Antibody variants against an aryl carrier protein

The surface this antibody Fv covers combines exposed leucines and an isoleucine on helices with loops rich in acidic and polar residues. It belongs to the bifunctional isochorismate lyase / aryl carrier protein. Every structure and outcome here comes from prediction, and no affinity has been measured.

Target sequence: MKPQKWTLEQIQQAVAEQLKIESNEIQDDDNLLLLGLDSVSLMTLVGQWRDAGANIEFQDLIEEPTLRDWLQRLND

Starting antibody: VH: QITLKESGPTLVKPTQTLTLTCTVSGFSLTSYVVHWIRQPPGKALEWLGVITSRGIKLYNAAFMSRLTITKDNSKNQVVLTMNNMDPVDTATYYCARSTVKDSYLDYWGQGTLVTVSS VL: DIQMTQSPSSLSASVGDRVTITCKASQDVYKFLAWYQQKPGKAPKLLIYDASKRFTGVPDRFSGSGYGTDFTFTISSLQPEDIATYFCQQYLFGSQTFGQGTKLEIK

Predicted complex (target, then binder):
Amino acid sequence: MKPQKWTLEQIQQAVAEQLKIESNEIQDDDNLLLLGLDSVSLMTLVGQWRDAGANIEFQDLIEEPTLRDWLQRLND
Amino acid sequence: QITLKESGPTLVKPTQTLTLTCTVSGFSLTSYVVHWIRQPPGKALEWLGVITSRGIKLYNAAFMSRLTITKDNSKNQVVLTMNNMDPVDTATYYCARSTVKDSYLDYWGQGTLVTVSS
Amino acid sequence: DIQMTQSPSSLSASVGDRVTITCKASQDVYKFLAWYQQKPGKAPKLLIYDASKRFTGVPDRFSGSGYGTDFTFTISSLQPEDIATYFCQQYLFGSQTFGQGTKLEIK
């Protein structure tokens, strides 16, 4: 099956659900860990995205913890 | 010039509520993030919490039952409220900023010593 | 919480000496480690961020290295004005923690 291409809105909404905030409260360059993503929330997102075909690891997401960078990494 | 300045009472009685105001200049609270940190005399710094540029709040779990952080973007003010003060809360209180992306603390206020005693 | 442990807790060195301070994290903090200088009665000043990057205006004699759990802060040639307490800080997750500090004196 071909990898699904993620959109910024999809990533933003997934993060917003973990943080229990509205998706429009997250900017592309916000530090998502500073907004309150903890290790459990982040591992949940990694698991969901790997199940959907992403080739990413936990470390990839914390190196530059922004929607902009995550969009690029998920679509590699 | 980037500045942050803490103001408020320097003496508080046990059980009272502390309210401190951080007034900022040289940057916008809609573009930067403000943190509160304290330092008990002769001890390590303790991070208390943060309010993000968009108003999201995150508190240190050890203090979250007693803390509220708010801001007024138009007044360039971030306010710390801490309920039920105790002598162990005697410390110098700092506000400091970070960018929205990079959460290390690049500019700090001078700090204000708050003494909690009867 | 991620605990930050500094070594040594205090140290005395001569002008011109190379000074090394270490910081250990209780879990992987990757590159998210900063170093601060605090002089008596003053707020901390940021020296190093992302483990190894000097903040604007910080002299070349200050440097940092490390990744993960073990970090080193170095002053290559100690100057009289470097008398201070030095702190490490992790900022991996929103809840941030500081080392207990290293008091540096000149003998």
């Amino acid at each position: 099956m071909k990898p699904q291409k993620w959109t910024l809105e999809q990533i933003q909404q997934a993060v917003a659900e973990q943080l229990k905030i509205e998706s429009n409260e997250i900017q592309d360059d916000d530090n998502l860990l500073l907004l309150g993503l903890d290790s459990v929330s982040l591992m949940t997102l990694v698991g969901q995205w790997r199940d959907a075909g992403a080739n990413i690891e936990f470390q990839d997401l914390i190196e530059e913890p922004t929607l902009r960078d995550w969009l690029q990494r998920l679509n590699d | 010039q980037i500045t942050l300045k803490e103001s408020g009472p320097t003496l508080v009685k046990p059980t009272q509520t502390l309210t401190l105001t951080c007034t900022v200049s040289g940057f916008s609270l809609t573009s930067y993030v403000v943190h509160w940190i304290r330092q008990p005399p002769g001890k390590a710094l303790e991070w208390l919490g943060v309010i993000t540029s968009r108003g999201i709040k995150l508190y240190n779990a050890a203090f979250m039952s007693r803390l509220t952080i708010t801001k007024d973007n138009s007044k360039n003010q971030v306010v710390l409220t801490m309920n039920n003060m105790d002598p162990v809360d005697t410390a110098t209180y700092y506000c400091a900023r970070s960018t929205v992306k990079d959460s290390y603390l690049d500019y700090w206020g001078q700090g204000t010593l708050v003494t909690v005693s009867s | 919480d991620i605990q930050m442990t500094q070594s040594p807790s205090s140290l005395s060195a001569s002008v011109g000496d190379r000074v090394t301070i270490t910081c250990k994290a209780s879990q992987d903090v990757y590159k998210f480690l900063a170093w601060y200088q605090q002089k008596p009665g003053k707020a901390p000043k940021l020296l190093i961020y992302d483990a190894s990057k000097r903040f604007t205006g910080v002299p070349d004699r200050f440097s940092g290295s490390g990744y993960g759990t073990d970090f080193t802060f170095t002053i290559s040639s100690l100057q009289p004005e470097d008398i201070a307490t030095y702190f490490c800080q992790q900022y991996l997750f929103g809840s941030q923690t500081f080392g207990q500090g290293t008091k540096l004196e000149i003998k």

H: and L: mark heavy- and light-chain residues, numbered sequentially along each chain; target residues have no prefix. Each design mutates the template, the best design so far.

1. We begin with H:R54→H and L:L92→K, whose original side chains rest against Q27 and I62, respectively. Computed binding goes down sharply, and no reliable pose emerges. Placing a charge beside hydrophobic I62 may be costly, but the two effects cannot be separated.

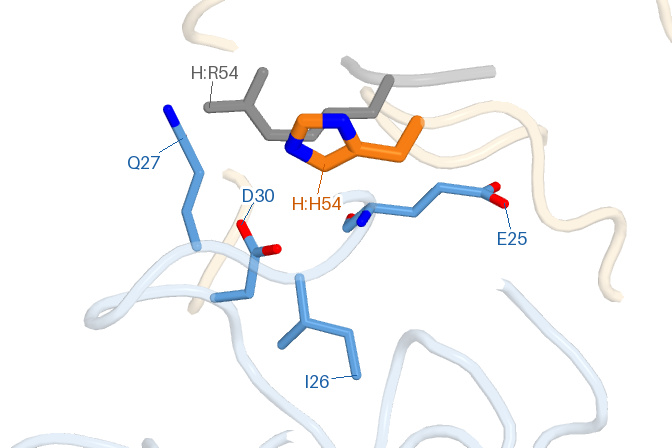
H:R54→H laid onto the template's pose near E25, Q27 and D30, with the old side chain gray, the new one orange and target residues blue. Only one of the repeated predictions is pictured each time, with dashes for its possible hydrogen bonds; the text goes by what most predictions agree on, which may be fewer bonds.

2. Next, H:L58→R replaces a contact with G36, and L:Y30→D replaces a ring touching Q59 and I62. Computed binding holds about level, so the template stays. The arginine hydrogen-bonds to the L35 backbone, while the aspartate keeps I62 but loses Q59. Gains and losses may cancel.

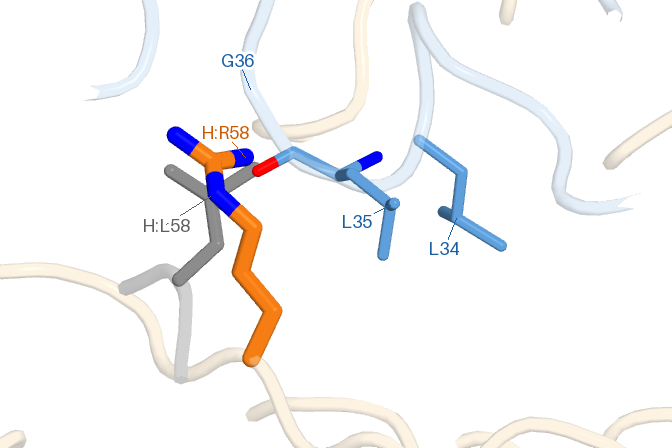
H:L58→R beside L34, L35 and G36.

3. H:S103→D changes a CDR-H3 serine that only grazes N31 and L34. The result is a large fall in computed binding. There is no dependable structure to inspect, but a carboxylate probably fits poorly against the leucine.

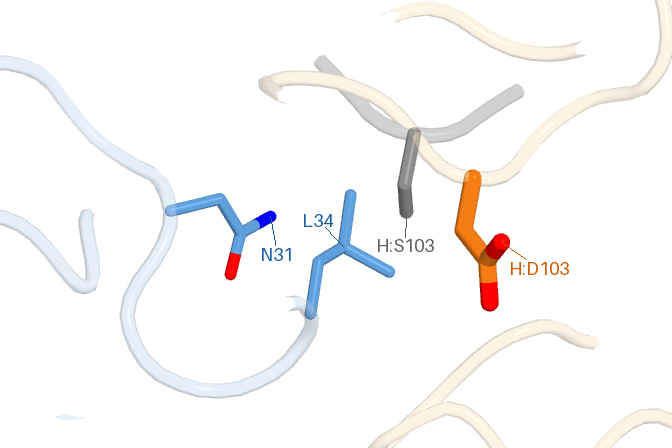
H:S103→D beside N31 and L34.

4. In CDR-H2, H:V50→I and H:L58→F enlarge residues that brush L34 and contact G36, respectively. Computed binding barely moves, and neither is kept. Isoleucine settles against L34 and phenylalanine covers L35 and G36, so extra hydrophobic contact here seems insufficient.

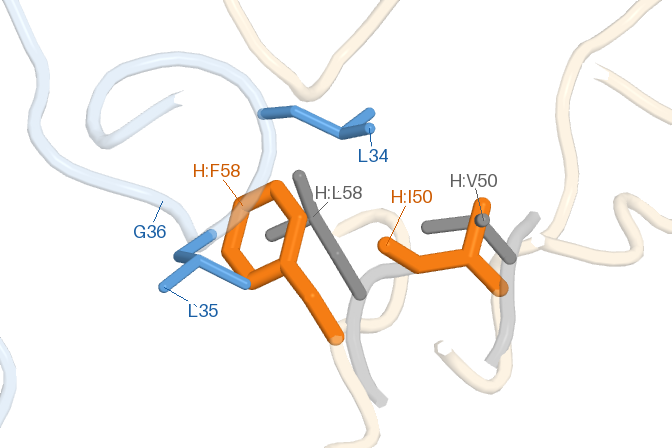
H:V50→I and H:L58→F with L34, L35 and G36.

5. H:V100→Y puts a ring where valine skims D29 and N31. Computed binding is essentially unchanged, as is the template. Tyrosine lies against D29 and hydrogen-bonds to D30, but neighboring H:K101 loses its packing against E64, perhaps offsetting the gain.

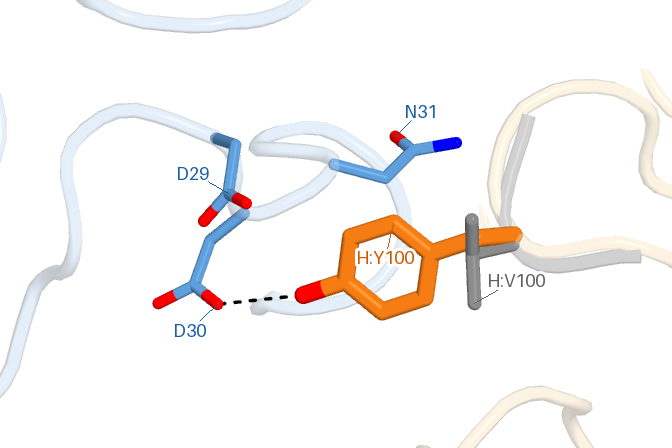
H:V100→Y near D29, D30 and N31, with the template laid onto the new pose.

6. H:T52→L alters a CDR-H2 threonine with no consistent target contact. Computed binding goes down, and the pose is uncertain. Contacts offer no explanation, though the larger side chain might crowd the loop.

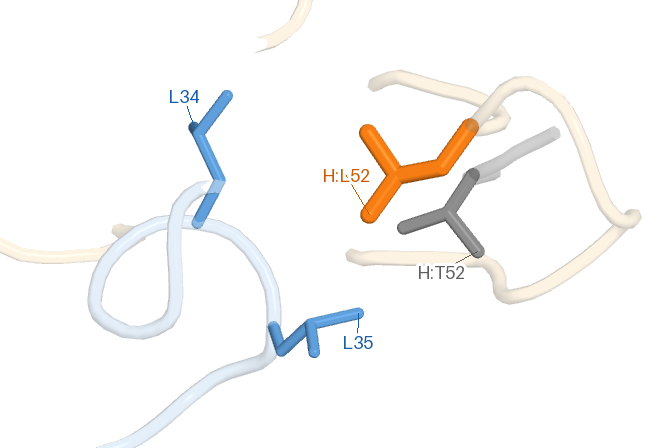
H:T52→L near L34 and L35.

7. L:G94→A adds a methyl group in CDR-L3, where glycine shares a backbone hydrogen bond with L33. Computed binding goes up, making this the template. Alanine touches L34, although this model lacks both the L33 bond and the salt bridge from H:K101 to E64. Covering the exposed leucine is the likely benefit.

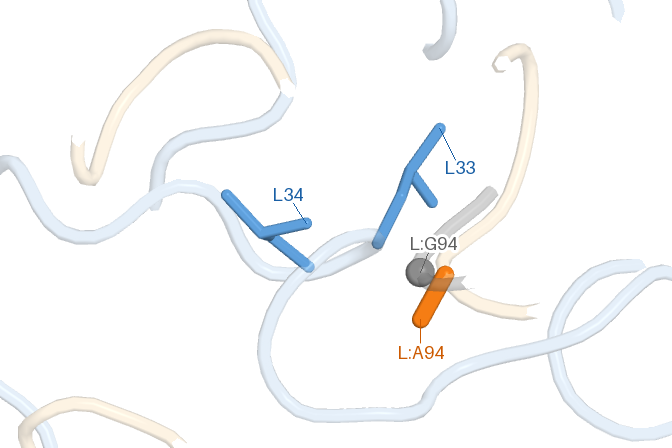
L:G94→A beside L33 and L34.

8. H:I56→V trims a side chain touching I21 and L35, while H:K101→R changes a residue whose backbone bonds to N31. Down goes computed binding. Arginine forms a salt bridge with E64, but valine no longer reaches L35, a loss that may dominate in this pose.

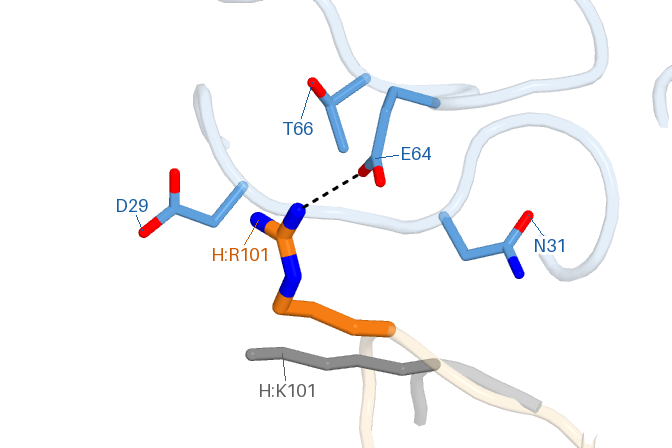
H:K101→R with D29, N31, E64 and T66.

9. H:I56→R and L:F93→E put charges at two hydrophobic positions, the first touching I21 and L35, the second L33, D38 and S39. Computed binding drops steeply. Arginine pairs with E25 and glutamate hydrogen-bonds to S39, yet the ring's contact with L33 is gone and an acid now adjoins D38. The new polar bonds probably cannot repay those costs.

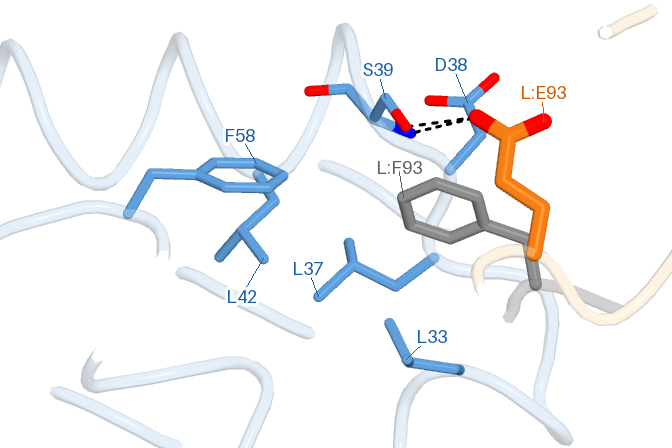
L:F93→E near L33, L37, D38 and S39.

10. Now H:L58→R and H:K101→R come together, replacing the leucine against G36 and the lysine bonded through its backbone to N31. Computed binding rises, and both join the template. The pose shifts: H:R58 hydrogen-bonds to the L35 backbone, while H:R101 keeps N31, lies against T66 and forms salt bridges with E64 and D69. Arginine's broad charged group plausibly suits this acidic patch, but each mutation has appeared before without a gain, so neither earns sole credit.

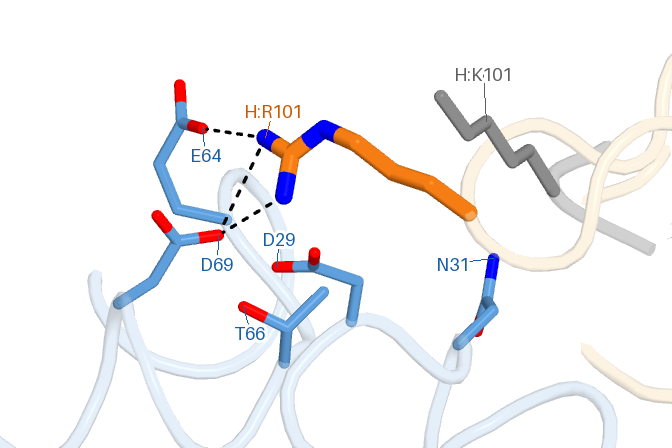
H:K101→R with N31, E64, T66 and D69.

11. H:V50→N changes a valine now resting on L34, and L:F93→M replaces the ring against L33 and D38. Computed binding goes far down, leaving no trustworthy pose. A polar amide and a flexible chain may both cover the leucines less well.

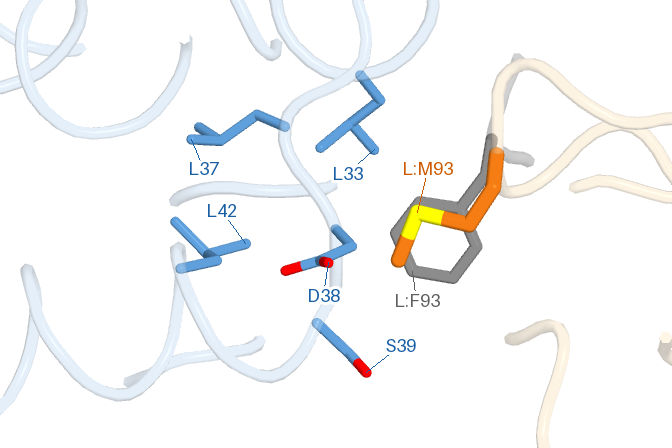
L:F93→M near L33, L37 and D38.

12. H:R54→L and H:R101→Q replace two arginines, one hydrogen-bonded to Q27 and the N24 backbone, the other paired with E64 and D69. We see a large decline in computed binding. Leucine touches E25 and L35, while glutamine retains only the backbone bond to N31. The missing salt bridges are a plausible cause, though not an isolated one.

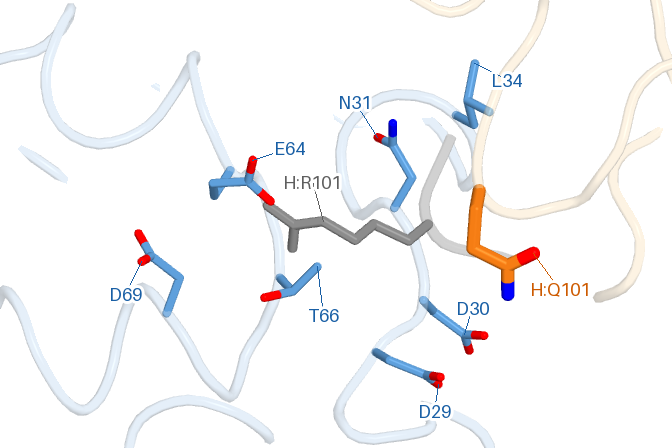
H:R101→Q with N31, E64, T66 and D69.

13. H:R54→G removes the side chain bonded to N24 and Q27, and H:I56→V shortens one against L35. Computed binding stays about the same, and the template stands. Glycine makes no lasting contact, while valine this time keeps L35. H:R54 thus appears dispensable, which points toward H:R101 as the important loss in design 12.

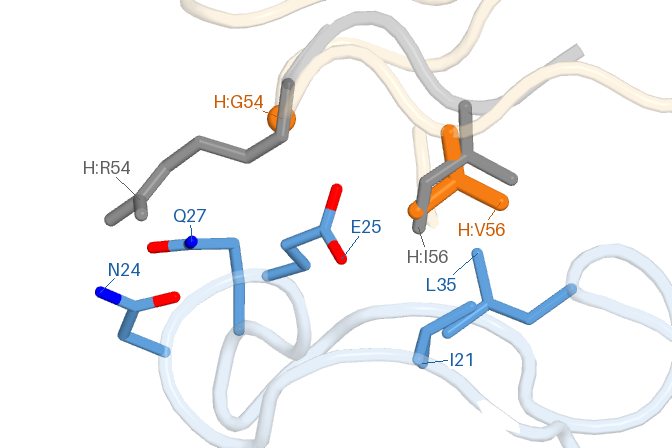
H:R54→G and H:I56→V near I21, N24, Q27 and L35.

14. H:S103→A removes a hydroxyl at the fringe of N31 and L34, while L:A94→Y enlarges a residue touching L34 and backbone-bonded to L33. Computed binding goes up, and both are carried forward. Alanine now meets L34, and tyrosine keeps the earlier contacts while reaching G36. Together they probably bury L34 more fully.

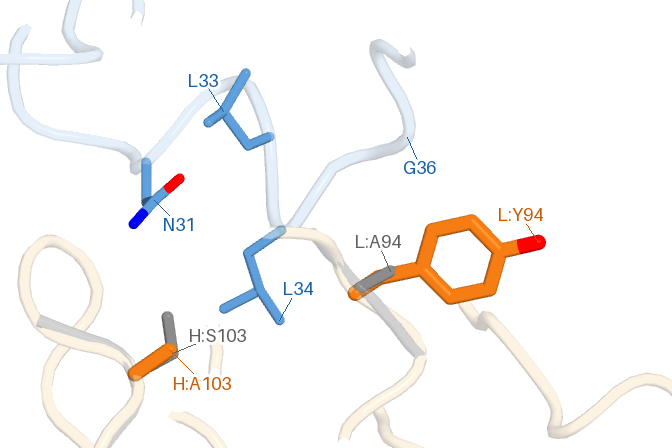
H:S103→A and L:A94→Y with N31, L33, L34 and G36.

15. L:K31→R changes a CDR-L1 lysine paired with E64, and L:Y94→W expands the ring over L34 and G36. Computed binding falls. Both positions keep their contacts, and arginine adds a hydrogen bond to the E63 backbone. H:V100 loses touch with D30, but the contacts do not clearly explain the decline.

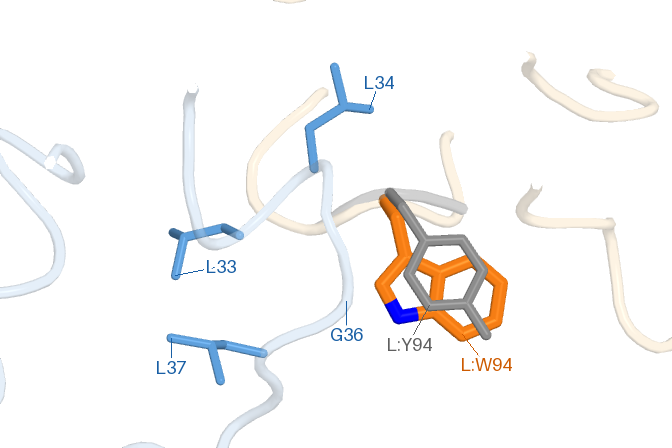
L:Y94→W beside L33, L34, G36 and L37.

Design 14 is the best overall, with computed binding far above the start and a confidently predicted interface. It carries H:L58→R, H:K101→R, H:S103→A and L:G94→Y.

Its sequence: VH: QITLKESGPTLVKPTQTLTLTCTVSGFSLTSYVVHWIRQPPGKALEWLGVITSRGIKRYNAAFMSRLTITKDNSKNQVVLTMNNMDPVDTATYYCARSTVRDAYLDYWGQGTLVTVSS VL: DIQMTQSPSSLSASVGDRVTITCKASQDVYKFLAWYQQKPGKAPKLLIYDASKRFTGVPDRFSGSGYGTDFTFTISSLQPEDIATYFCQQYLFYSQTFGQGTKLEIK

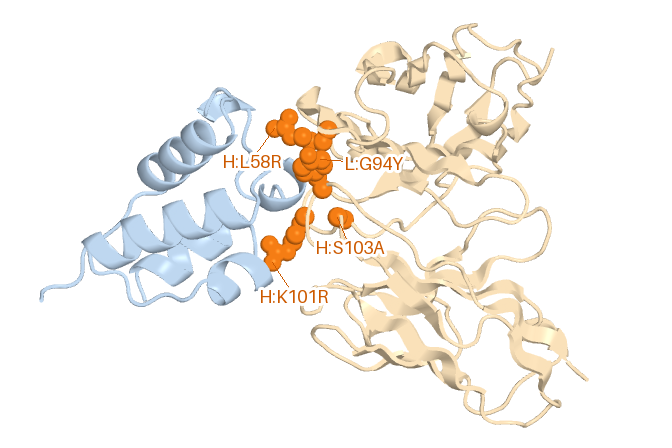
The final complex, with the target pale blue, the antibody pale orange and side chains that differ from the start as orange spheres.

The predictions favor a binder that covers the target's leucines, L33 to L35. That means phenylalanine at L:93, tyrosine at L:94, a small nonpolar residue at H:103, and hydrophobic side chains at H:50 and H:56 that reach L34 and L35. Around this center, they favor arginine at H:101 facing E64 and D69, together with arginine at H:58 bonding to the L35 backbone, and main-chain hydrogen bonds to N31 and L33.

They disfavor aspartate at H:103, leucine at H:52, and combinations that remove the L:F93 ring or the H:R101 charge, or put lysine at L:92 beside I62. Extra bulk and extra contacts alone do not reliably raise computed binding.